# Editing a nanobody against a PilZ domain protein

The target is a PilZ domain-containing protein from Psychromonas.

Target sequence: MLITHDERRVFQRMEVKANVKIIKGEMEISGLCNDLSSTGMSLQVMEPVLRAGDNIKVILDTQNSRFVPLDVEANVLRVKEEAGRFIAAIEFTNFN

Starting nanobody, numbered sequentially along the chain: QVQLQESGGGLVQAGGSLRLSCAASGRTSSLLEVGWFRQAPGKEREFVTAILLFVGLTNYADSVKGRFTISRDNAKNTAYLQMNSLKPEDTAVYYCAGKARLTDNAADTVNYWGQGTQVTVSS

Here is the predicted structure of the unmutated complex.
Amino acid sequence: MLITHDERRVFQRMEVKANVKIIKGEMEISGLCNDLSSTGMSLQVMEPVLRAGDNIKVILDTQNSRFVPLDVEANVLRVKEEAGRFIAAIEFTNFN
Amino acid sequence: QVQLQESGGGLVQAGGSLRLSCAASGRTSSLLEVGWFRQAPGKEREFVTAILLFVGLTNYADSVKGRFTISRDNAKNTAYLQMNSLKPEDTAVYYCAGKARLTDNAADTVNYWGQGTQVTVSS
């Protein structure tokens, strides 16, 4: 039947390797941003605290004056456990 | 709708420099990301560089790192590509591309393309 390519994926995700703060309700969680795009982020956390469907706030604190701080609301799309780490794919829902 | 218009292409000797401009008009507040792609004759269009507008983060193709710089002037809605130490293999049509939000949903996006500007680097 119809085969559709998502033309919105022309741009590549950017590798970042920067610390992030994740806020889920009253919890504050430290994590690492692996990569970033205009619509989403890959996050690594060391604890099993994120689940698909979660609504979170993410603050990118690079401590590097070359980056403007990022403050976004996001939805967790999926979480994968690898080698004692938890990799979450998130989709931005609102920029602050 | 967003419109993108490139300018600044031309003929330059190897080792020279050029600066390309990409002027955006229309719904420019919807732009999330701007980048440059290039296409040499008989080759597929390839990524050169991009900038995420909301954080200023950039990336570069390995072939241009250290020689090319993307920048922006938000007041003019214009992105620039400064190309230094140009080589004959940089010869291509350079396209500006922009990723824009269609709706309030951040995942609902579309890409816009400029017409392209020719860059020719002679030996």
């Amino acid at each position: 039947m119809l085969i559709t390519h998502d033309e919105r994926r022309v741009f590549q995700r950017m590798e970042v390797k920067a610390n992030v703060k994740i806020i889920k309700g009253e919890m504050e969680i430290s994590g690492l941003c692996n990569d970033l795009s205009s619509t989403g982020m890959s996050l690594q956390v060391m604890e099993p605290v994120l689940r698909a469907g979660d609504n979170i706030k993410v603050i990118l604190d690079t401590q590097n004056s070359r980056f403007v701080p990022l403050d976004v609301e996001a939805n967790v799309l999926r979480v994968k456990e690898e080698a004692g780490r938890f990799i979450a794919a998130i989709e931005f829902t609102n920029f602050n | 709708q967003v419109q993108l218009q490139e300018s600044g292409g031309g003929l330059v000797q190897a080792g020279g420099s050029l600066r390309l401009s990409c002027a955006a008009s229309g719904r420019t507040s919807s732009l999330l990301e701007v980048g440059w792609f290039r296409q040499a004759p008989g080759k597929e269009r390839e990524f050169v560089t991009a900038i995420l507008l909301f954080v200023g983060l950039t990336n570069y193709a390995d072939s241009v790192k250290g020689r090319f710089t993307i920048s922006r002037d938000n007041a003019k809605n214009t992105a620039y590509l400064q190309m230094n130490s140009l080589k004959p293999e940089d010869t291509a049509v350079y396209y500006c591309a922009g990723k824009a939000r269609l709706t309030d949903n951040a995942a609902d996006t579309v890409n816009y393309w400029g017409q392209g500007t020719q860059v020719t680097v002679s030996s």

Every structure and binding outcome here comes from computation, not measurement.

## Mutant 1

The Lys99Trp/Arg101Val/Ala106Arg variant, modelled with the target, seems a much weaker binder than the starting design, our first baseline. All three edits are in CDR3. Lys99 lies against the target's Phe11 and hydrogen-bonds to Ser38, Arg101 grazes Phe95, and Ala106 nestles against Phe92 and Phe95. Bulkier residues at 99 and 106 may not fit, but the mutant has no reliable pose to check.

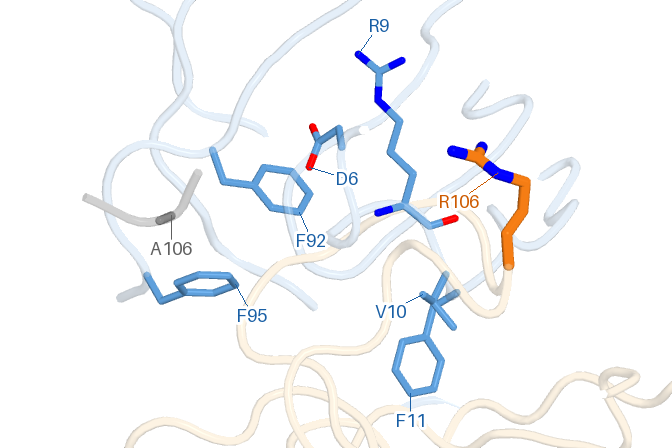
Ala106Arg laid onto the earlier pose near the target's Phe92 and Phe95, with the old side chain gray, the new one orange and target residues blue. Each close-up shows one of several predicted models, with close polar atoms joined by dashes; the discussion ignores those that don't recur across predictions.

## Mutant 2

Following Phe54Val/Asn59Asp/Arg101Ile, the nanobody is predicted to bind less tightly. In CDR2, Val54 keeps the target's Leu70 and Phe95 but loses Ser38, which the larger ring reaches. Asp59 still meets Met14, while Ile101 in CDR3 makes no lasting contact. Reduced coverage at 54 is one plausible cost.

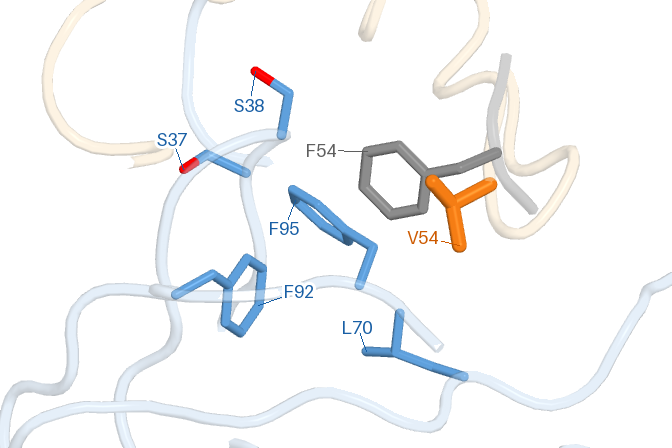
Phe54Val with the target's Ser38, Leu70 and Phe95.

## Mutant 3

The affinity of Val55Gly/Lys99Glu is estimated to be higher than the baseline's. Gly55 in CDR2 gives up the target's Leu70, but its backbone hydrogen-bonds to Thr62 and the Val68 backbone. Glu99 in CDR3 preserves the Phe11 and Ser38 contacts and adds a salt bridge to Arg9. A negative charge probably suits this arginine-rich stretch, though either edit could explain the gain. Both carry forward.

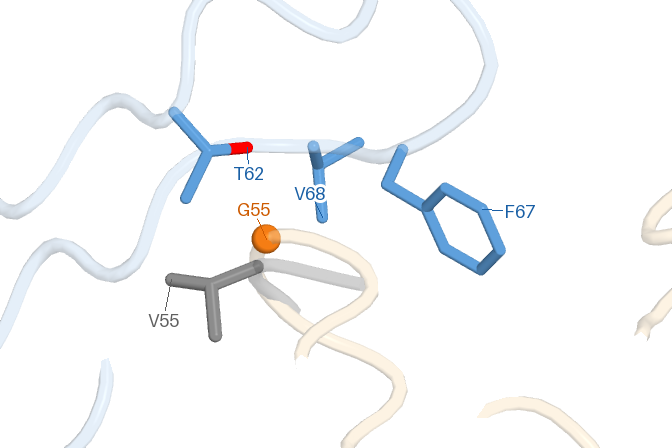
Val55Gly, with the old binder laid onto the new pose, beside the target's Thr62, Phe67 and Val68.

## Mutant 4

By prediction, Gly55Ser/Thr109Asp should bind far less avidly than the baseline. Ser55 loses both backbone hydrogen bonds and only skims the target's Leu36 and Phe67. Asp109 in CDR3, like the threonine, hardly engages Thr39. The pose shifts, and CDR2's Ile51 and Leu57 lose contacts, suggesting that the loop has become unseated.

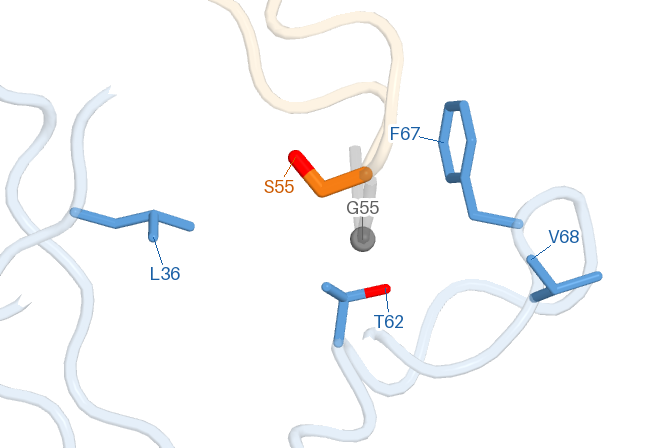
Gly55Ser near the target's Leu36, Thr62, Phe67 and Val68.

## Mutant 5

Modelled in complex, Gly55Val/Asn111Val appears to be a stronger binder. Restoring Val55 trades the backbone hydrogen bonds for nonpolar contact with the target's Leu70. In CDR3, Val111 drops asparagine's hydrogen bond to the Arg8 backbone but stays against Val10, a good chemical match. This becomes the baseline, differing from the start only by Lys99Glu/Asn111Val, so the predicted progress does not require Gly55.

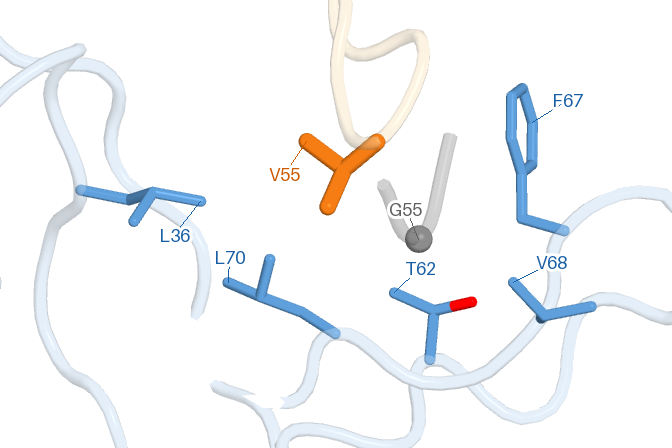
Gly55Val among the target's Thr62, Val68 and Leu70.

## Mutant 6

With Val34Tyr/Phe54Leu, binding is expected to loosen. Position 34 in CDR1 only brushes the target's Phe11 either way. Phe54 spans Leu36, Ser38, Leu70, Phe92 and Phe95, whereas leucine retains just Leu70 and Phe95. As with valine earlier, an aliphatic side chain seems to cover this patch less well than a ring.

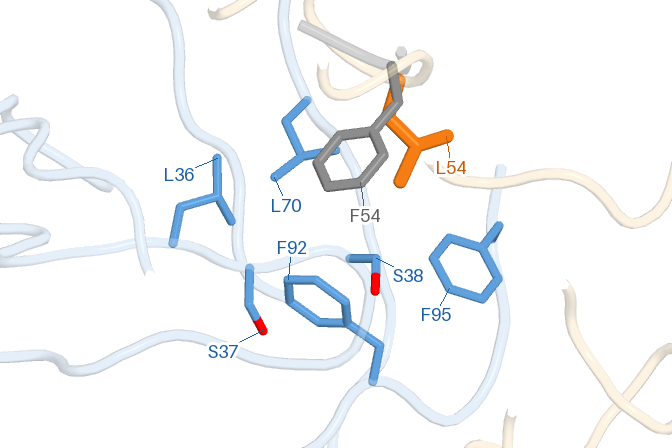
Phe54Leu with the target's Leu36, Ser38, Leu70, Phe92 and Phe95.

## Mutant 7

The estimated affinity of Val34Trp/Gly98Met falls far below the baseline's. Both positions, in CDR1 and CDR3 respectively, remain at the fringe of the target's Phe11. The binder's Leu32 loses Phe95 while Arg101 gains it, which hardly explains so large a drop. The added bulk may strain the nanobody itself.

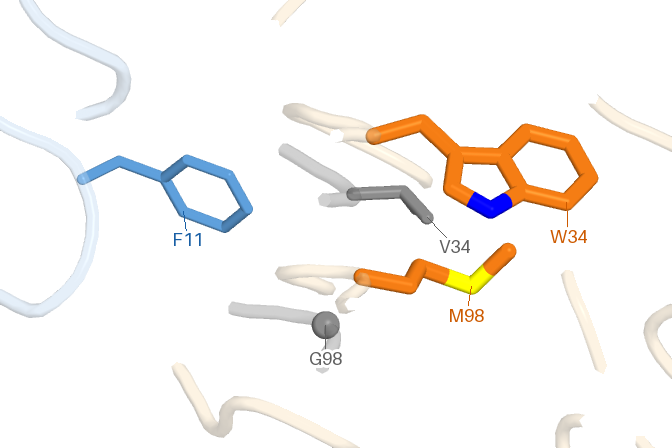
Val34Trp and Gly98Met near the target's Phe11.

## Mutant 8

The Leu52Phe/Phe54Tyr/Thr109Val mutant is predicted to bind more avidly than the baseline. In CDR2, Phe52 keeps the target's Met14, Leu36, Ser37 and Ser38 and extends to Leu70. Tyr54 holds Leu70 and Phe95, adding Val68 while releasing Leu36, Ser38 and Phe92. Val109 in CDR3 now rests against Thr39.

New hydrogen bonds also join the binder's Glu33 to Ser38, and its Val55 backbone to Thr62. The two rings plausibly fill the hydrophobic surface better, though no edit can be credited alone. All three enter the baseline.

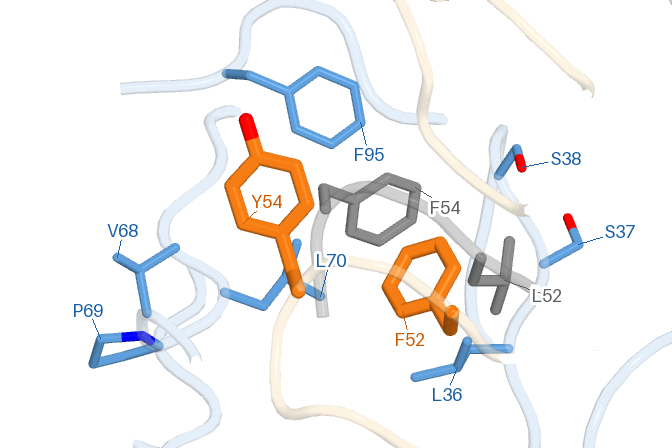
Phe54Tyr and Leu52Phe against the target's Leu36, Ser38, Val68, Leu70 and Phe95.

## Mutant 9

In the model, Ala50Tyr/Ile51Leu/Glu99Arg looks a much weaker binder. Tyr50 in CDR2 keeps the target's Phe11 and adds Met14 and a hydrogen bond to the Gln12 backbone, but Leu51 largely releases Phe67. Arg99 loses glutamate's hydrogen bond to Ser38 and puts positive charge near an already basic segment. These costs, with Val55's lost bond to Thr62, may outweigh the new contacts.

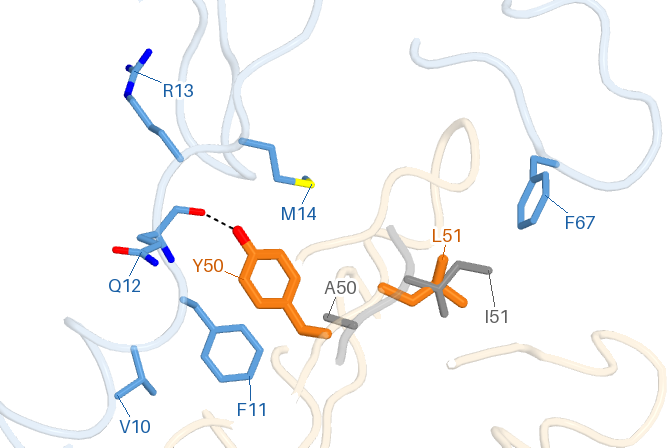
Ala50Tyr and Ile51Leu with the target's Phe11, Gln12, Met14 and Phe67.

## Mutant 10

After Val55His/Asn59Gln/Val111Met, computed binding is far less tight. In the baseline, Val55 fits against the target's Leu60, Pro69 and Leu70 while its backbone bonds to Thr62 and Val68. Asn59 touches Met14, and Val111 meets Val10 and Phe11. Every replacement is larger, so crowding is possible, but the mutant's placement is too uncertain to tell.

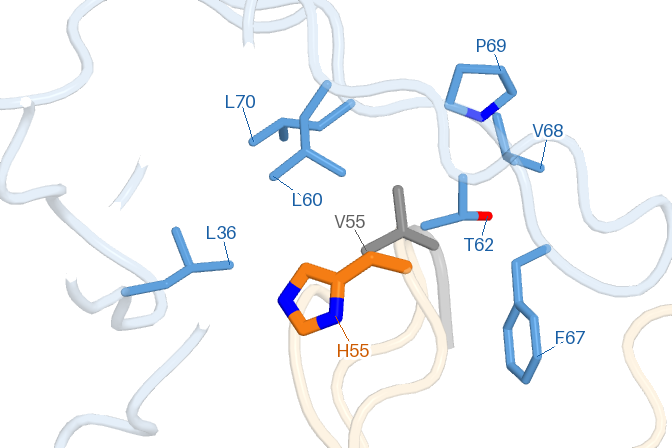
Val55His near the target's Leu60, Thr62, Val68, Pro69 and Leu70.

## Mutant 11

For Leu57Pro/Gly98Tyr, estimated affinity is much lower than the baseline's. Pro57 in CDR2 keeps the target's Val16 but exchanges Leu36 for Met14, and Tyr98 in CDR3 still only grazes Phe11. The binder's Tyr54 loses Phe95, and Val55 loses Pro69 and its Thr62 bond. Proline's constrained backbone may distort CDR2, although bulk at 98 is again a suspect.

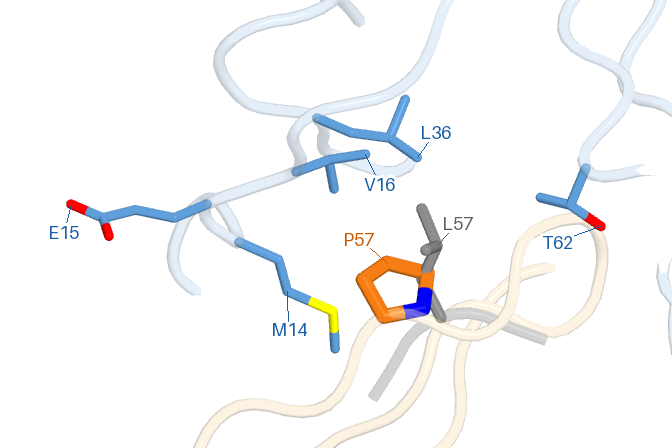
Leu57Pro beside the target's Met14, Val16 and Leu36.

## Mutant 12

The prediction is that Gly35Asp/Glu99Pro binds far less avidly. Asp35 in CDR1 replaces a faint contact with the target's Phe11 by setting a carboxylate against nonpolar Val10. Pro99 meets Val10 and Phe11 but forfeits the Ser38 hydrogen bond. The binder's Glu33, Phe37 and Ala50 all lose Phe11, and new contacts with Gln12 apparently cannot compensate.

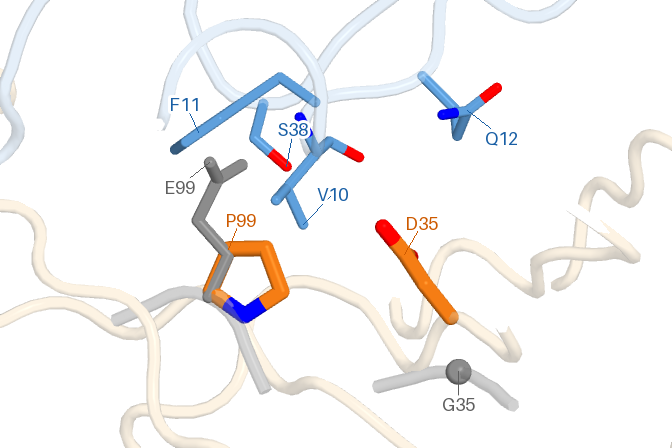
Glu99Pro and Gly35Asp with the target's Val10, Phe11, Gln12 and Ser38.

## Mutant 13

The modelled Tyr54Phe/Thr58Leu/Ala106Ile variant is seemingly a weaker binder. Phe54 keeps tyrosine's partners, the target's Val68, Leu70 and Phe95. Position 58 in CDR2 stays marginal to Met14, and Ile106 touches Phe92, Thr93 and Phe95 just as alanine does. Val55 loses its hydrogen bond to Thr62, but otherwise the contacts offer little explanation.

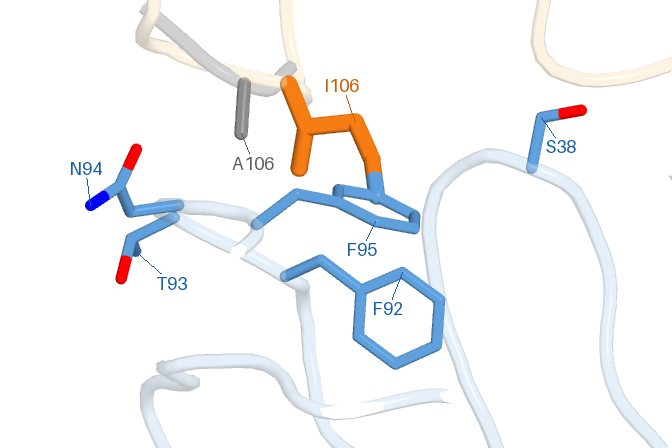
Ala106Ile against the target's Phe92, Thr93 and Phe95.

## Mutant 14

Following Leu53Trp/Asn59Tyr, the nanobody is expected to bind much less tightly. Both edits enlarge CDR2 residues. Trp53 remains peripheral to the target's Phe67, while Tyr59 keeps Met14 and adds a hydrogen bond to the Gln12 backbone. However, the binder's Ile51 loses Phe67, and Phe52 loses Ser38 and Leu70. Bulk at the edges may be disturbing the loop's central contacts.

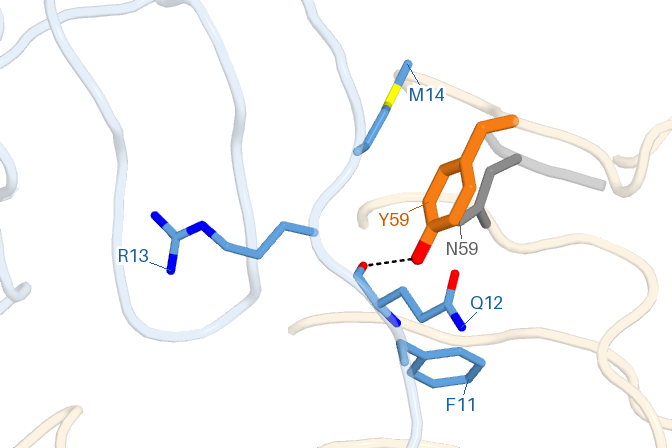
Asn59Tyr near the target's Gln12 and Met14.

## Mutant 15

The affinity of Gly35Ser/Tyr54Lys/Ala106Gly is estimated to be far lower than the baseline's. Ser35 in CDR1 makes no persistent contact. Lys54 keeps the target's Val68 and bonds to the Asn96 backbone, but abandons Leu70 and Phe95. Gly106, lacking alanine's methyl group, loses Phe92 and only skims Thr93 to Phe95. The pose shifts, plausibly because two nonpolar supports around Phe95 go at once.

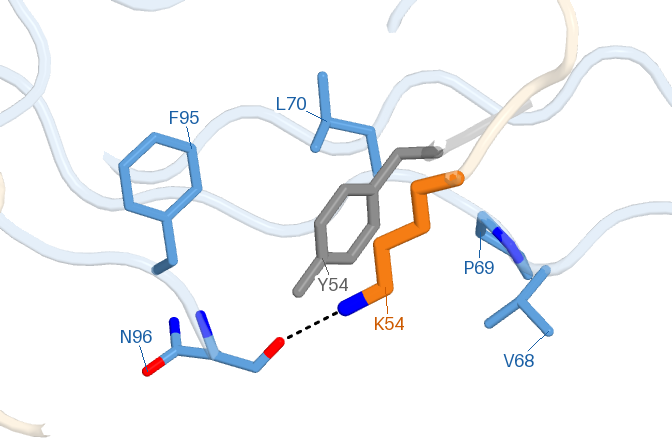
Tyr54Lys with the target's Val68, Leu70, Phe95 and Asn96.

## Mutant 16

According to the model, Glu33Tyr/Ala107Ser should bind less avidly. Tyr33 in CDR1 keeps the target's Phe11 and Met14 and lies against Ser37 and Ser38, but hydrogen-bonds to the Gln12 backbone instead of Ser38. Ser107 in CDR3 meets Glu91 as alanine does. The new ring may displace CDR2, since Phe52 loses Ser38 and Val55 loses Leu70 and its Thr62 bond.

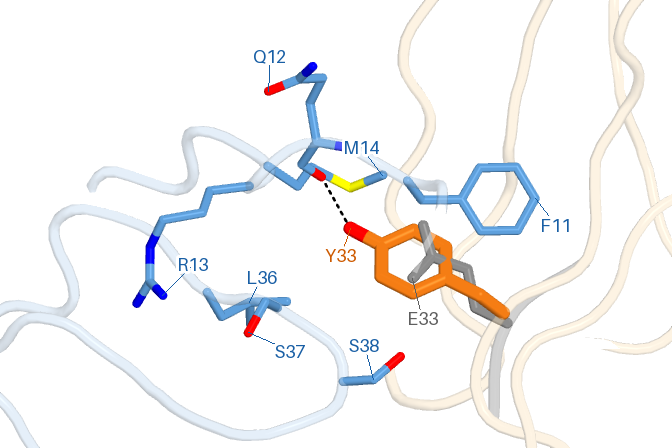
Glu33Tyr among the target's Phe11, Gln12, Met14, Ser37 and Ser38.

## Mutant 17

Modelled with the target, Leu32Gly/Gly56Lys appears a far weaker binder. Leu32 in CDR1 bridges the target's Ser38 and Phe95, and glycine holds neither. Lys56 in CDR2 makes only glancing contact with Asn64 and Phe67. The binder's Glu33 also loses its Ser38 bond, Ile51 loses Phe67, and Tyr54 loses Val68, suggesting that both loops are unsettled.

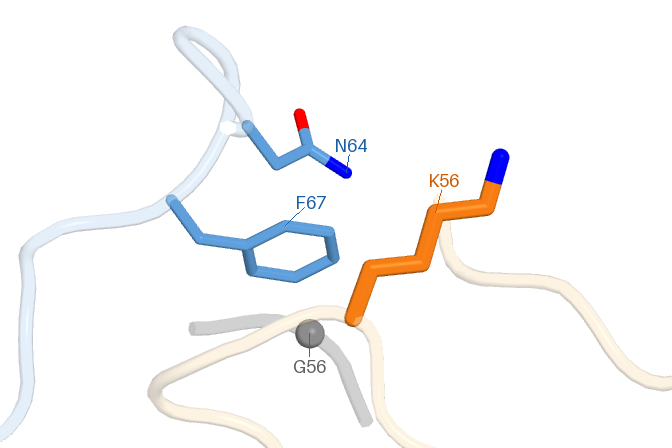
Gly56Lys near the target's Asn64 and Phe67.

## What the target wants from a binder

The best design is mutant 8, carrying Leu52Phe/Phe54Tyr/Lys99Glu/Thr109Val/Asn111Val. It is predicted to bind far better than the start, with a confidently modelled interface.

Final sequence: QVQLQESGGGLVQAGGSLRLSCAASGRTSSLLEVGWFRQAPGKEREFVTAIFLYVGLTNYADSVKGRFTISRDNAKNTAYLQMNSLKPEDTAVYYCAGEARLTDNAADVVVYWGQGTQVTVSS

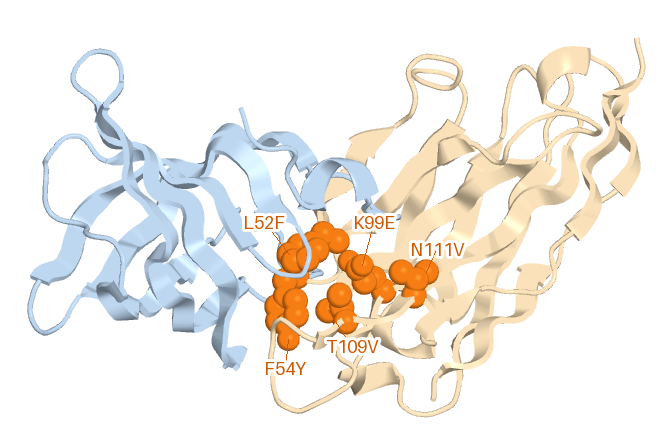
The final complex, with the target pale blue, the binder pale orange and side chains that differ from the start as orange spheres.

Because the edits come in groups, individual preferences remain inferences. The predictions favor a hydrophobic CDR2, with aromatic rings at binder positions 52 and 54 covering the target's surface from Met14 and Leu36 across to Leu70 and Phe95. Val55 fits beside them with its backbone bonded to Thr62 and Val68. Glycine also makes those bonds, whereas mutants carrying serine or histidine fare poorly. The binder's Ile51 and Leu57 add nonpolar contact with Phe67 and Val16, respectively.

Around the target's Val10 and Phe11, the predictions favor compact binder residues, Ala50, Ala97 and Val111, alongside framework Phe37 and Trp113. Glutamates at 33 and 99 supply hydrogen bonds to the target's Ser38. The binder's Leu32 and Ala106 flank Phe95, and Val109 covers Thr39.

The predictions disfavor mutants with a nonaromatic residue at binder position 54, arginine, tryptophan or proline at 99, proline at 57, or added bulk at 34, 50, 53 and 98. They also favor keeping the glycines at 35 and 56. Every mutant that gains a hydrogen bond to the target's Gln12 backbone loses established contacts and is predicted to bind more weakly, so judge each new contact by what disappears with it.